# Antibody Fv variants against a grass histidine-containing phosphotransfer protein

The target is a histidine-containing phosphotransfer protein from Poaceae: MDAATQLTALLNNMFATGLLDEQFQQLQMLQDPSAPDFVSEVVTLFCQDGERIIGELAKLLEKPTVDFDRVDAFVHQLKGSSASVGAQKVKNTCVQFREVCQLKSRDGCLKTLDLVRTEFYDLRGKFQTMLQLEKHIQGFK

Starting Fv: VH: QVQLVQSGAEVKKPGASVKVSCKAFGYDFTDGFSHWVRQAPGQGLEWVGWIMIIFDLTRYAQKFQGRVTMTRDTSISTAYMELSRLRSDDTAVYYCARTRAESVNQYFPYWGQGTMVTVSS VL: DIQMTQSPSSVSASVGDRVTIACQASQSVSSYLNWYQQRPGKAPQLLIYKASTLQSGVPSRFSGSGSGTDFTLTINSLQPEDFATYYCQQGYSHPFTFGGGTKLEIK

All structures and binding outcomes here are computational predictions, and none has been measured.

## The heavy-chain CDR-H3 and CDR-H2 loops

What does heavy-chain N105E do in CDR-H3 (numbering each chain sequentially)? It gives a better predicted binder, which becomes the running best. Asn105 has no steady partner, whereas the longer Glu105 rests against target Gln26 and hydrogen-bonds to it. Heavy-chain Glu102 also gains a backbone hydrogen bond to target Gln23, and heavy-chain Val104 reaches target Leu27, so the benefit may come from how the whole loop sits.

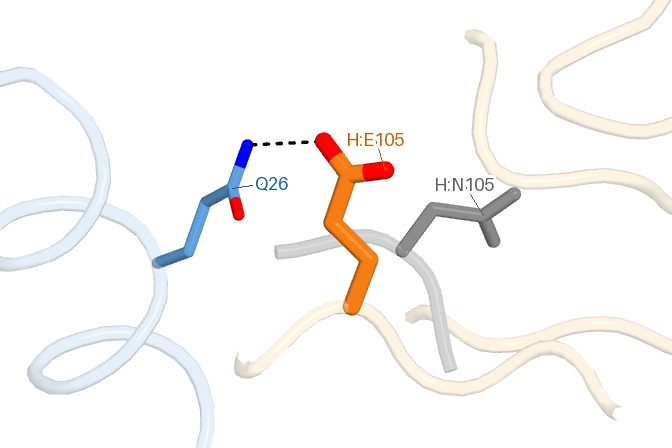
Heavy-chain N105E beside target Gln26, with the old binder laid onto the new pose, the old side chain gray, the new one orange and the target blue. Each close-up shows one of several predicted models, with close polar atoms joined by dashes; the text counts only contacts that most of the models share.

How does heavy-chain M52Y fare in CDR-H2? It is predicted to bind more weakly, so Met52 stays. Methionine only grazes target Leu27, Phe38, Val42 and Ser84. Tyrosine presses against the last three and hydrogen-bonds to the Ser84 backbone, but heavy-chain Glu102 loses its bond to target Gln23. The rigid ring may gain its contacts at the neighboring loop's expense.

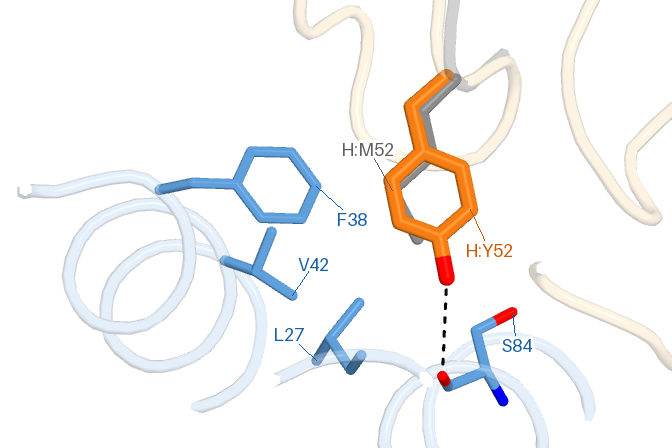
Heavy-chain M52Y with target Leu27, Phe38, Val42 and Ser84.

What follows from heavy-chain I54L + light-chain Y92T? The pair is a predicted loss and is dropped. Ile54 lies against target Gly80 and Ser81, while the differently branched leucine keeps only Ser81. Light-chain position 92 brushes target Met29 either way, and heavy-chain Val104 leaves target Leu27. Neither substitution can be blamed alone.

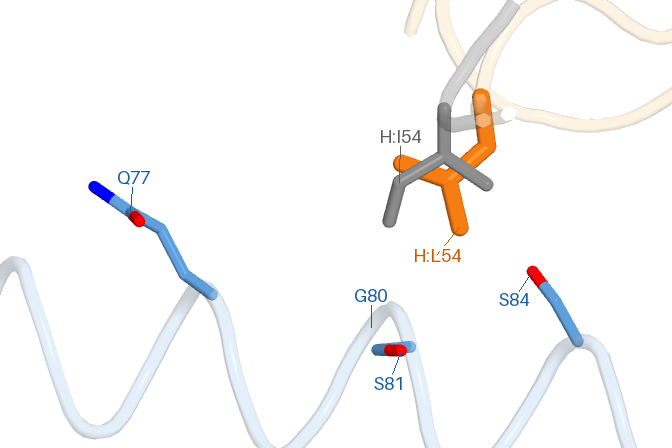
Heavy-chain I54L with target Gln77, Gly80, Ser81 and Ser84.

And heavy-chain F55D + light-chain Y92W? The modelled interface deteriorates sharply, and neither is kept. Phe55 sits among target Val42, Leu45, Phe46, Ser81 and Val85, a largely hydrophobic patch. Aspartate retains only Leu45 and brings its negative charge close to target Asp49. Light-chain Trp92 meets target Met29 as faintly as tyrosine does, so lost burial and repulsion at position 55 are the likelier causes.

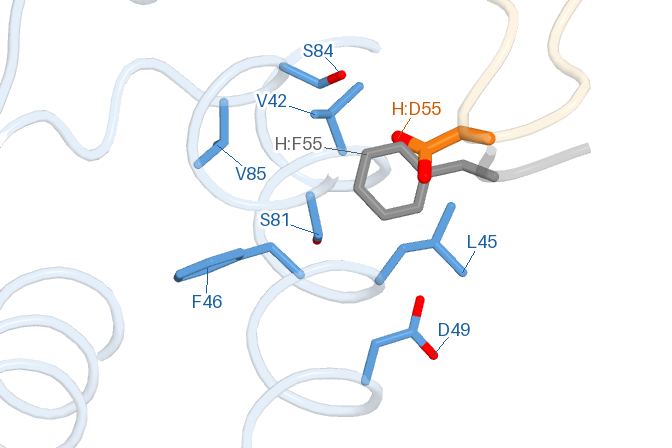
Heavy-chain F55D with target Val42, Leu45, Phe46, Asp49, Ser81 and Val85.

What happens with heavy-chain R59K + E105Q? The pair is predicted to be neutral, and the running best stands. Arg59 touches target Ala35; lysine keeps that contact and adds target Ser34, hydrogen-bonding to its backbone. Gln105 gives up glutamate's hold on target Gln26. Gain and loss may cancel, or both may be small.

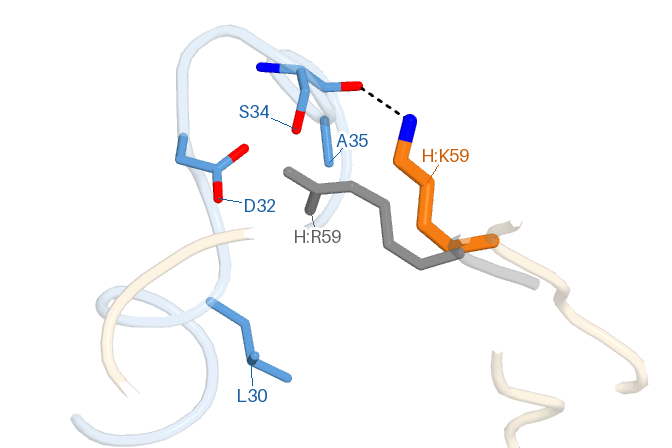
Heavy-chain R59K with target Leu30, Asp32, Ser34 and Ala35.

## The heavy-chain aromatic side chains

What is the effect of heavy-chain W50A + V104F? The variant is a far poorer predicted binder and is set aside. Trp50 leans on target Phe38, which alanine cannot reach. Val104 fits against target Gln23, Gln26 and Leu27, whereas the bulkier phenylalanine lies against Asp21 and Gln23, with a backbone hydrogen bond to Gln26. Both positions lose a hydrophobic partner, and either could account for the drop.

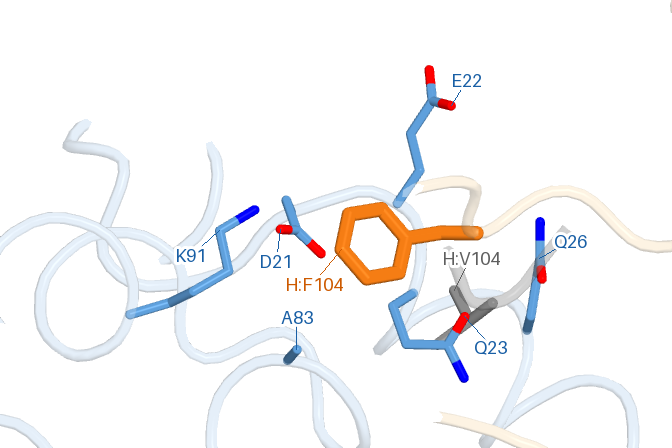
Heavy-chain V104F with target Asp21, Gln23 and Gln26, the old binder laid onto the new pose.

Where does heavy-chain F55T lead? It is predicted to bind far more weakly, so Phe55 remains. Threonine touches target Leu45 but abandons Val42, Phe46, Ser81 and Val85. This round adds no charge and no second substitution, which suggests that leaving the patch unfilled is costly in itself.

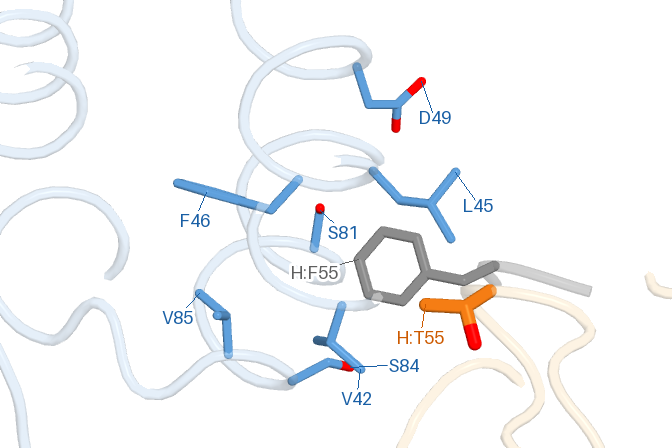
Heavy-chain F55T with target Val42, Leu45, Phe46, Ser81 and Val85.

What about heavy-chain F33V in CDR-H1? It is predicted to be deleterious and is not kept. Phe33 contacts target Leu30, while valine finds no steady partner. Light-chain Phe96 now meets Leu30, apparently without making up the difference. Position 33 seems to need reach as well as hydrophobicity.

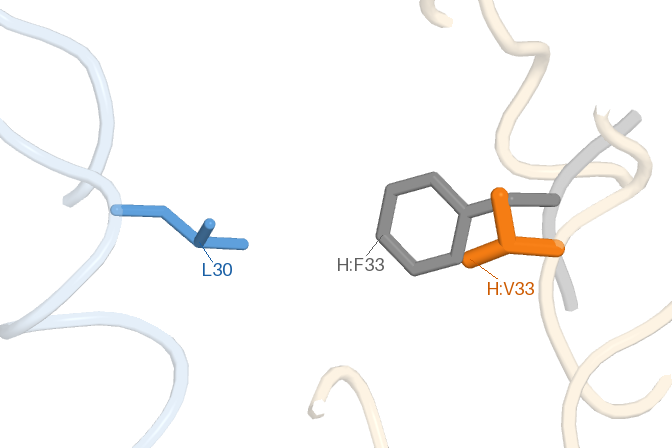
Heavy-chain F33V with target Leu30.

How does heavy-chain W50M compare with the running best? It brings a large predicted loss, and Trp50 stays. Methionine settles against target Leu30 instead of Phe38, and heavy-chain Val104 slips off target Gln26 and Leu27. The broad indole ring may brace the interface in a way that a flexible side chain cannot.

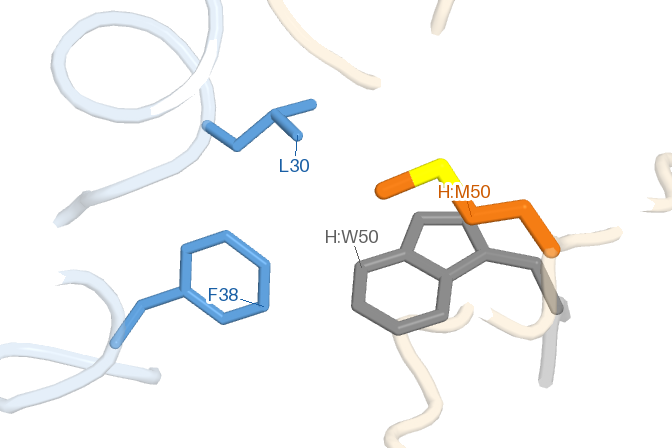
Heavy-chain W50M with target Leu30 and Phe38.

## Around target Gly80, and the light-chain CDR-L3 loop

What comes of heavy-chain D31T + I54N? The modelled interface improves, and both enter the running best. Asp31 has no steady contact, but Thr31 rests on target Gly80, whose lack of a side chain allows a close approach to the helix. Asn54 trades isoleucine's contacts with target Gly80 and Ser81 for light touches on those residues, Asp49 and Ser84. Threonine may take over covering Gly80, though the round does not separate the two effects.

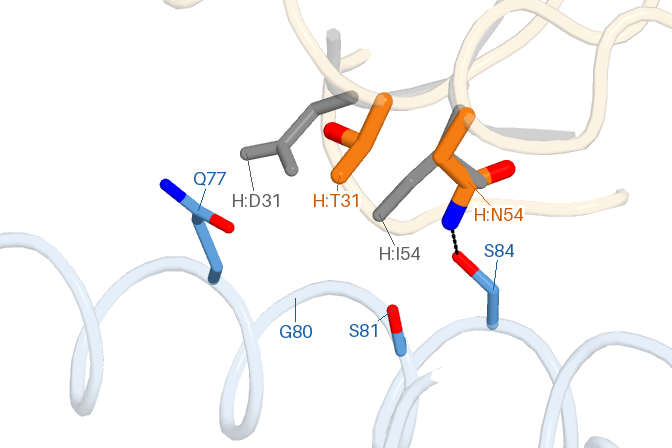
Heavy-chain D31T + I54N with target Gln77, Gly80, Ser81 and Ser84.

What does heavy-chain T31Y do? Predicted binding is about the same, so Thr31 is retained. Tyrosine still covers target Gly80 and adds a hydrogen bond to the target Gln77 backbone, while CDR-H2 loses contacts with target Phe38, Val42 and Val85. There appears to be room for a ring, but no net reward.

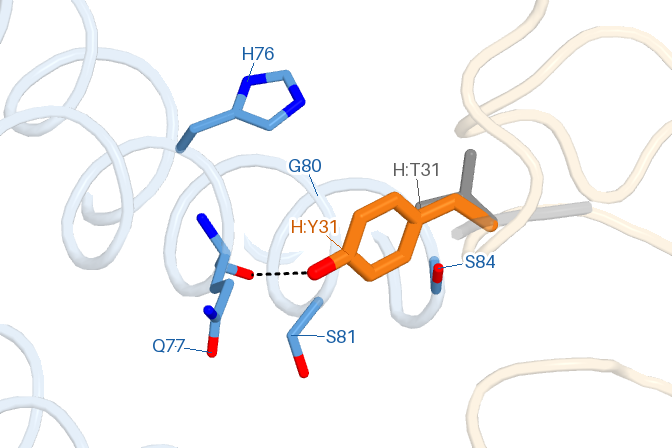
Heavy-chain T31Y with target His76, Gln77 and Gly80.

How does light-chain G91S fare? It is predicted to bind more tightly and is carried forward. Neither glycine nor serine steadily touches the target, so direct contacts do not explain this. Light-chain Tyr32 gains a hydrogen bond to target Gln26 as heavy-chain Glu105 loses its own. Light-chain His94 meets target Leu30, and heavy-chain Arg59 hydrogen-bonds to that residue's backbone. Serine, being less flexible than glycine, may reposition its neighbors.

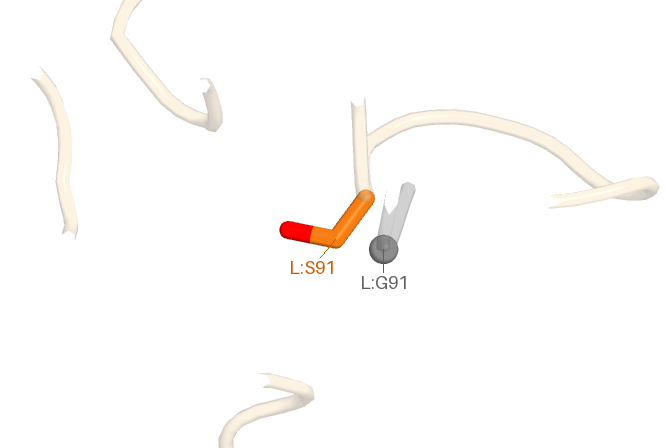
Light-chain G91S, with no target residue close enough to be drawn.

What results from heavy-chain N54I + E102D? There is no clear predicted gain or loss, and neither is adopted. Asn54 by now hydrogen-bonds to target Ser84, and isoleucine exchanges that for contact with target Gly80 and Ser81. Asp102 preserves glutamate's salt bridge to target Lys79, backbone bond to Gln23 and contact with Ala83. Either acid seems to serve, and position 54 appears to have alternative ways to fit.

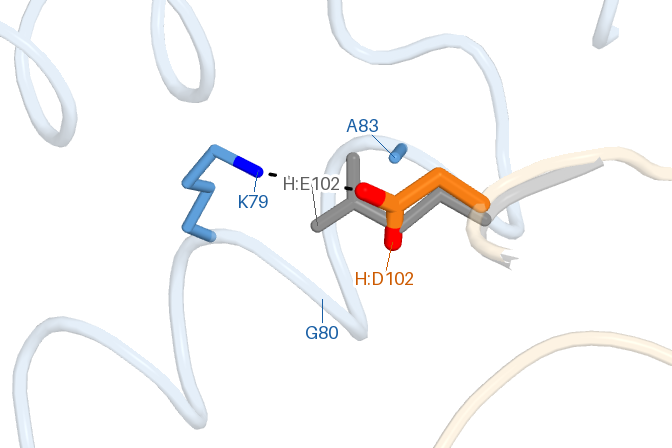
Heavy-chain E102D with target Lys79, Gly80 and Ala83.

## The heavy-chain CDR-H2 and CDR-H1 loops

What about heavy-chain M52K + R59L? The pair is predicted to be strongly deleterious and is discarded. Met52 contacts target Phe38; lysine instead lies against target Val42 and hydrogen-bonds to Ser84, placing a charge in fairly nonpolar surroundings. Leu59 touches target Ser34 and Ala35 but cannot reproduce arginine's salt bridge to Asp32 or its bond to the Leu30 backbone. Burying one charge and removing a paired one could both contribute.

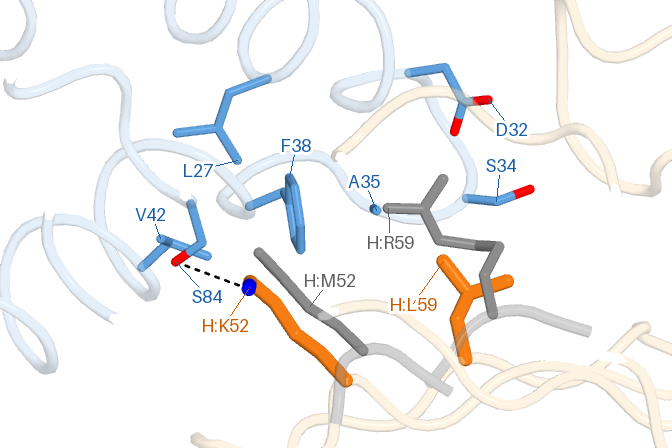
Heavy-chain M52K + R59L with target Asp32, Ser34, Ala35, Phe38, Val42 and Ser84.

What is the effect of heavy-chain D28T? It is predicted to be neutral, leaving Asp28 in place. Aspartate hydrogen-bonds to target His76, which threonine only skims, so that bond probably contributes little.

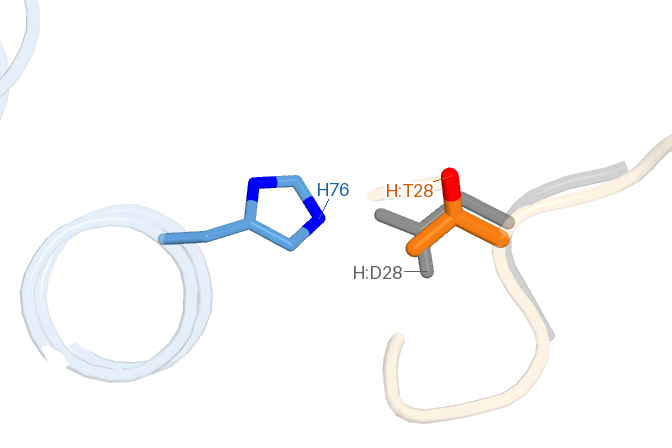
Heavy-chain D28T with target His76.

How does heavy-chain N54L + F55Y compare? It is a similar predicted binder, and the running best is unchanged. Leu54 swaps asparagine's bond to target Ser84 for contact with Ser81. Tyr55 loses target Ser81 and Val85, but keeps Val42, Leu45 and Phe46 and hydrogen-bonds to the Phe46 backbone. The retained ring plausibly explains why tyrosine is tolerated where smaller polar residues are not.

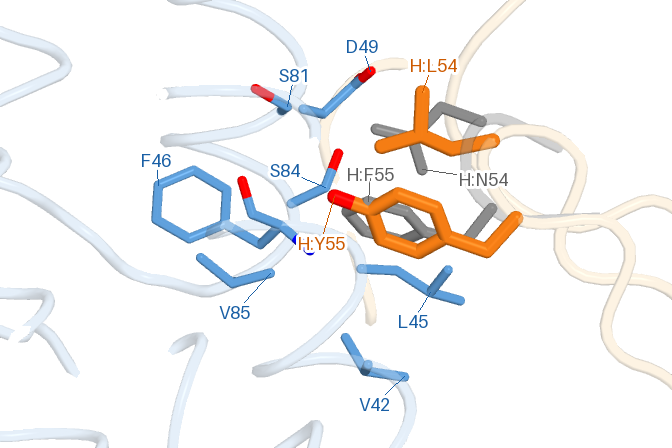
Heavy-chain N54L + F55Y with target Val42, Leu45, Phe46, Ser81, Ser84 and Val85.

## The whole interface

The best design overall carries heavy-chain D31T + I54N + N105E and light-chain G91S. It is a far better predicted binder than the start, and its interface is modelled with confidence.

Final Fv: VH: QVQLVQSGAEVKKPGASVKVSCKAFGYDFTTGFSHWVRQAPGQGLEWVGWIMINFDLTRYAQKFQGRVTMTRDTSISTAYMELSRLRSDDTAVYYCARTRAESVEQYFPYWGQGTMVTVSS VL: DIQMTQSPSSVSASVGDRVTIACQASQSVSSYLNWYQQRPGKAPQLLIYKASTLQSGVPSRFSGSGSGTDFTLTINSLQPEDFATYYCQQSYSHPFTFGGGTKLEIK

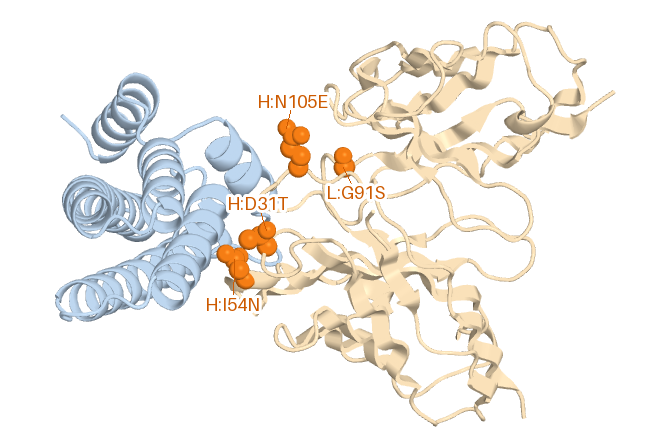
The final complex, with the target pale blue, the binder pale orange and side chains that differ from the start as orange spheres.

The predictions favor aromatic rings against this target's hydrophobic helical surface: heavy-chain Phe33 on target Leu30, heavy-chain Trp50 on target Phe38, and phenylalanine or perhaps tyrosine at heavy-chain 55 on target Val42, Leu45 and Phe46. Flexible, nonpolar methionine is preferred at heavy-chain 52.

Around that core, the favored heavy chain has an acid at 102 for target Lys79, glutamate rather than asparagine at 105 beside target Gln26 and, judging from paired substitutions, a basic residue at 59 and compact valine at 104. Serine is favored over glycine at light-chain 91, apparently indirectly. Heavy-chain 28, 31 and 54 allow some variety. The predictions argue against shrinking the core aromatics, putting an acid near target Asp49, or placing a ring, and possibly a charge, at heavy-chain 52.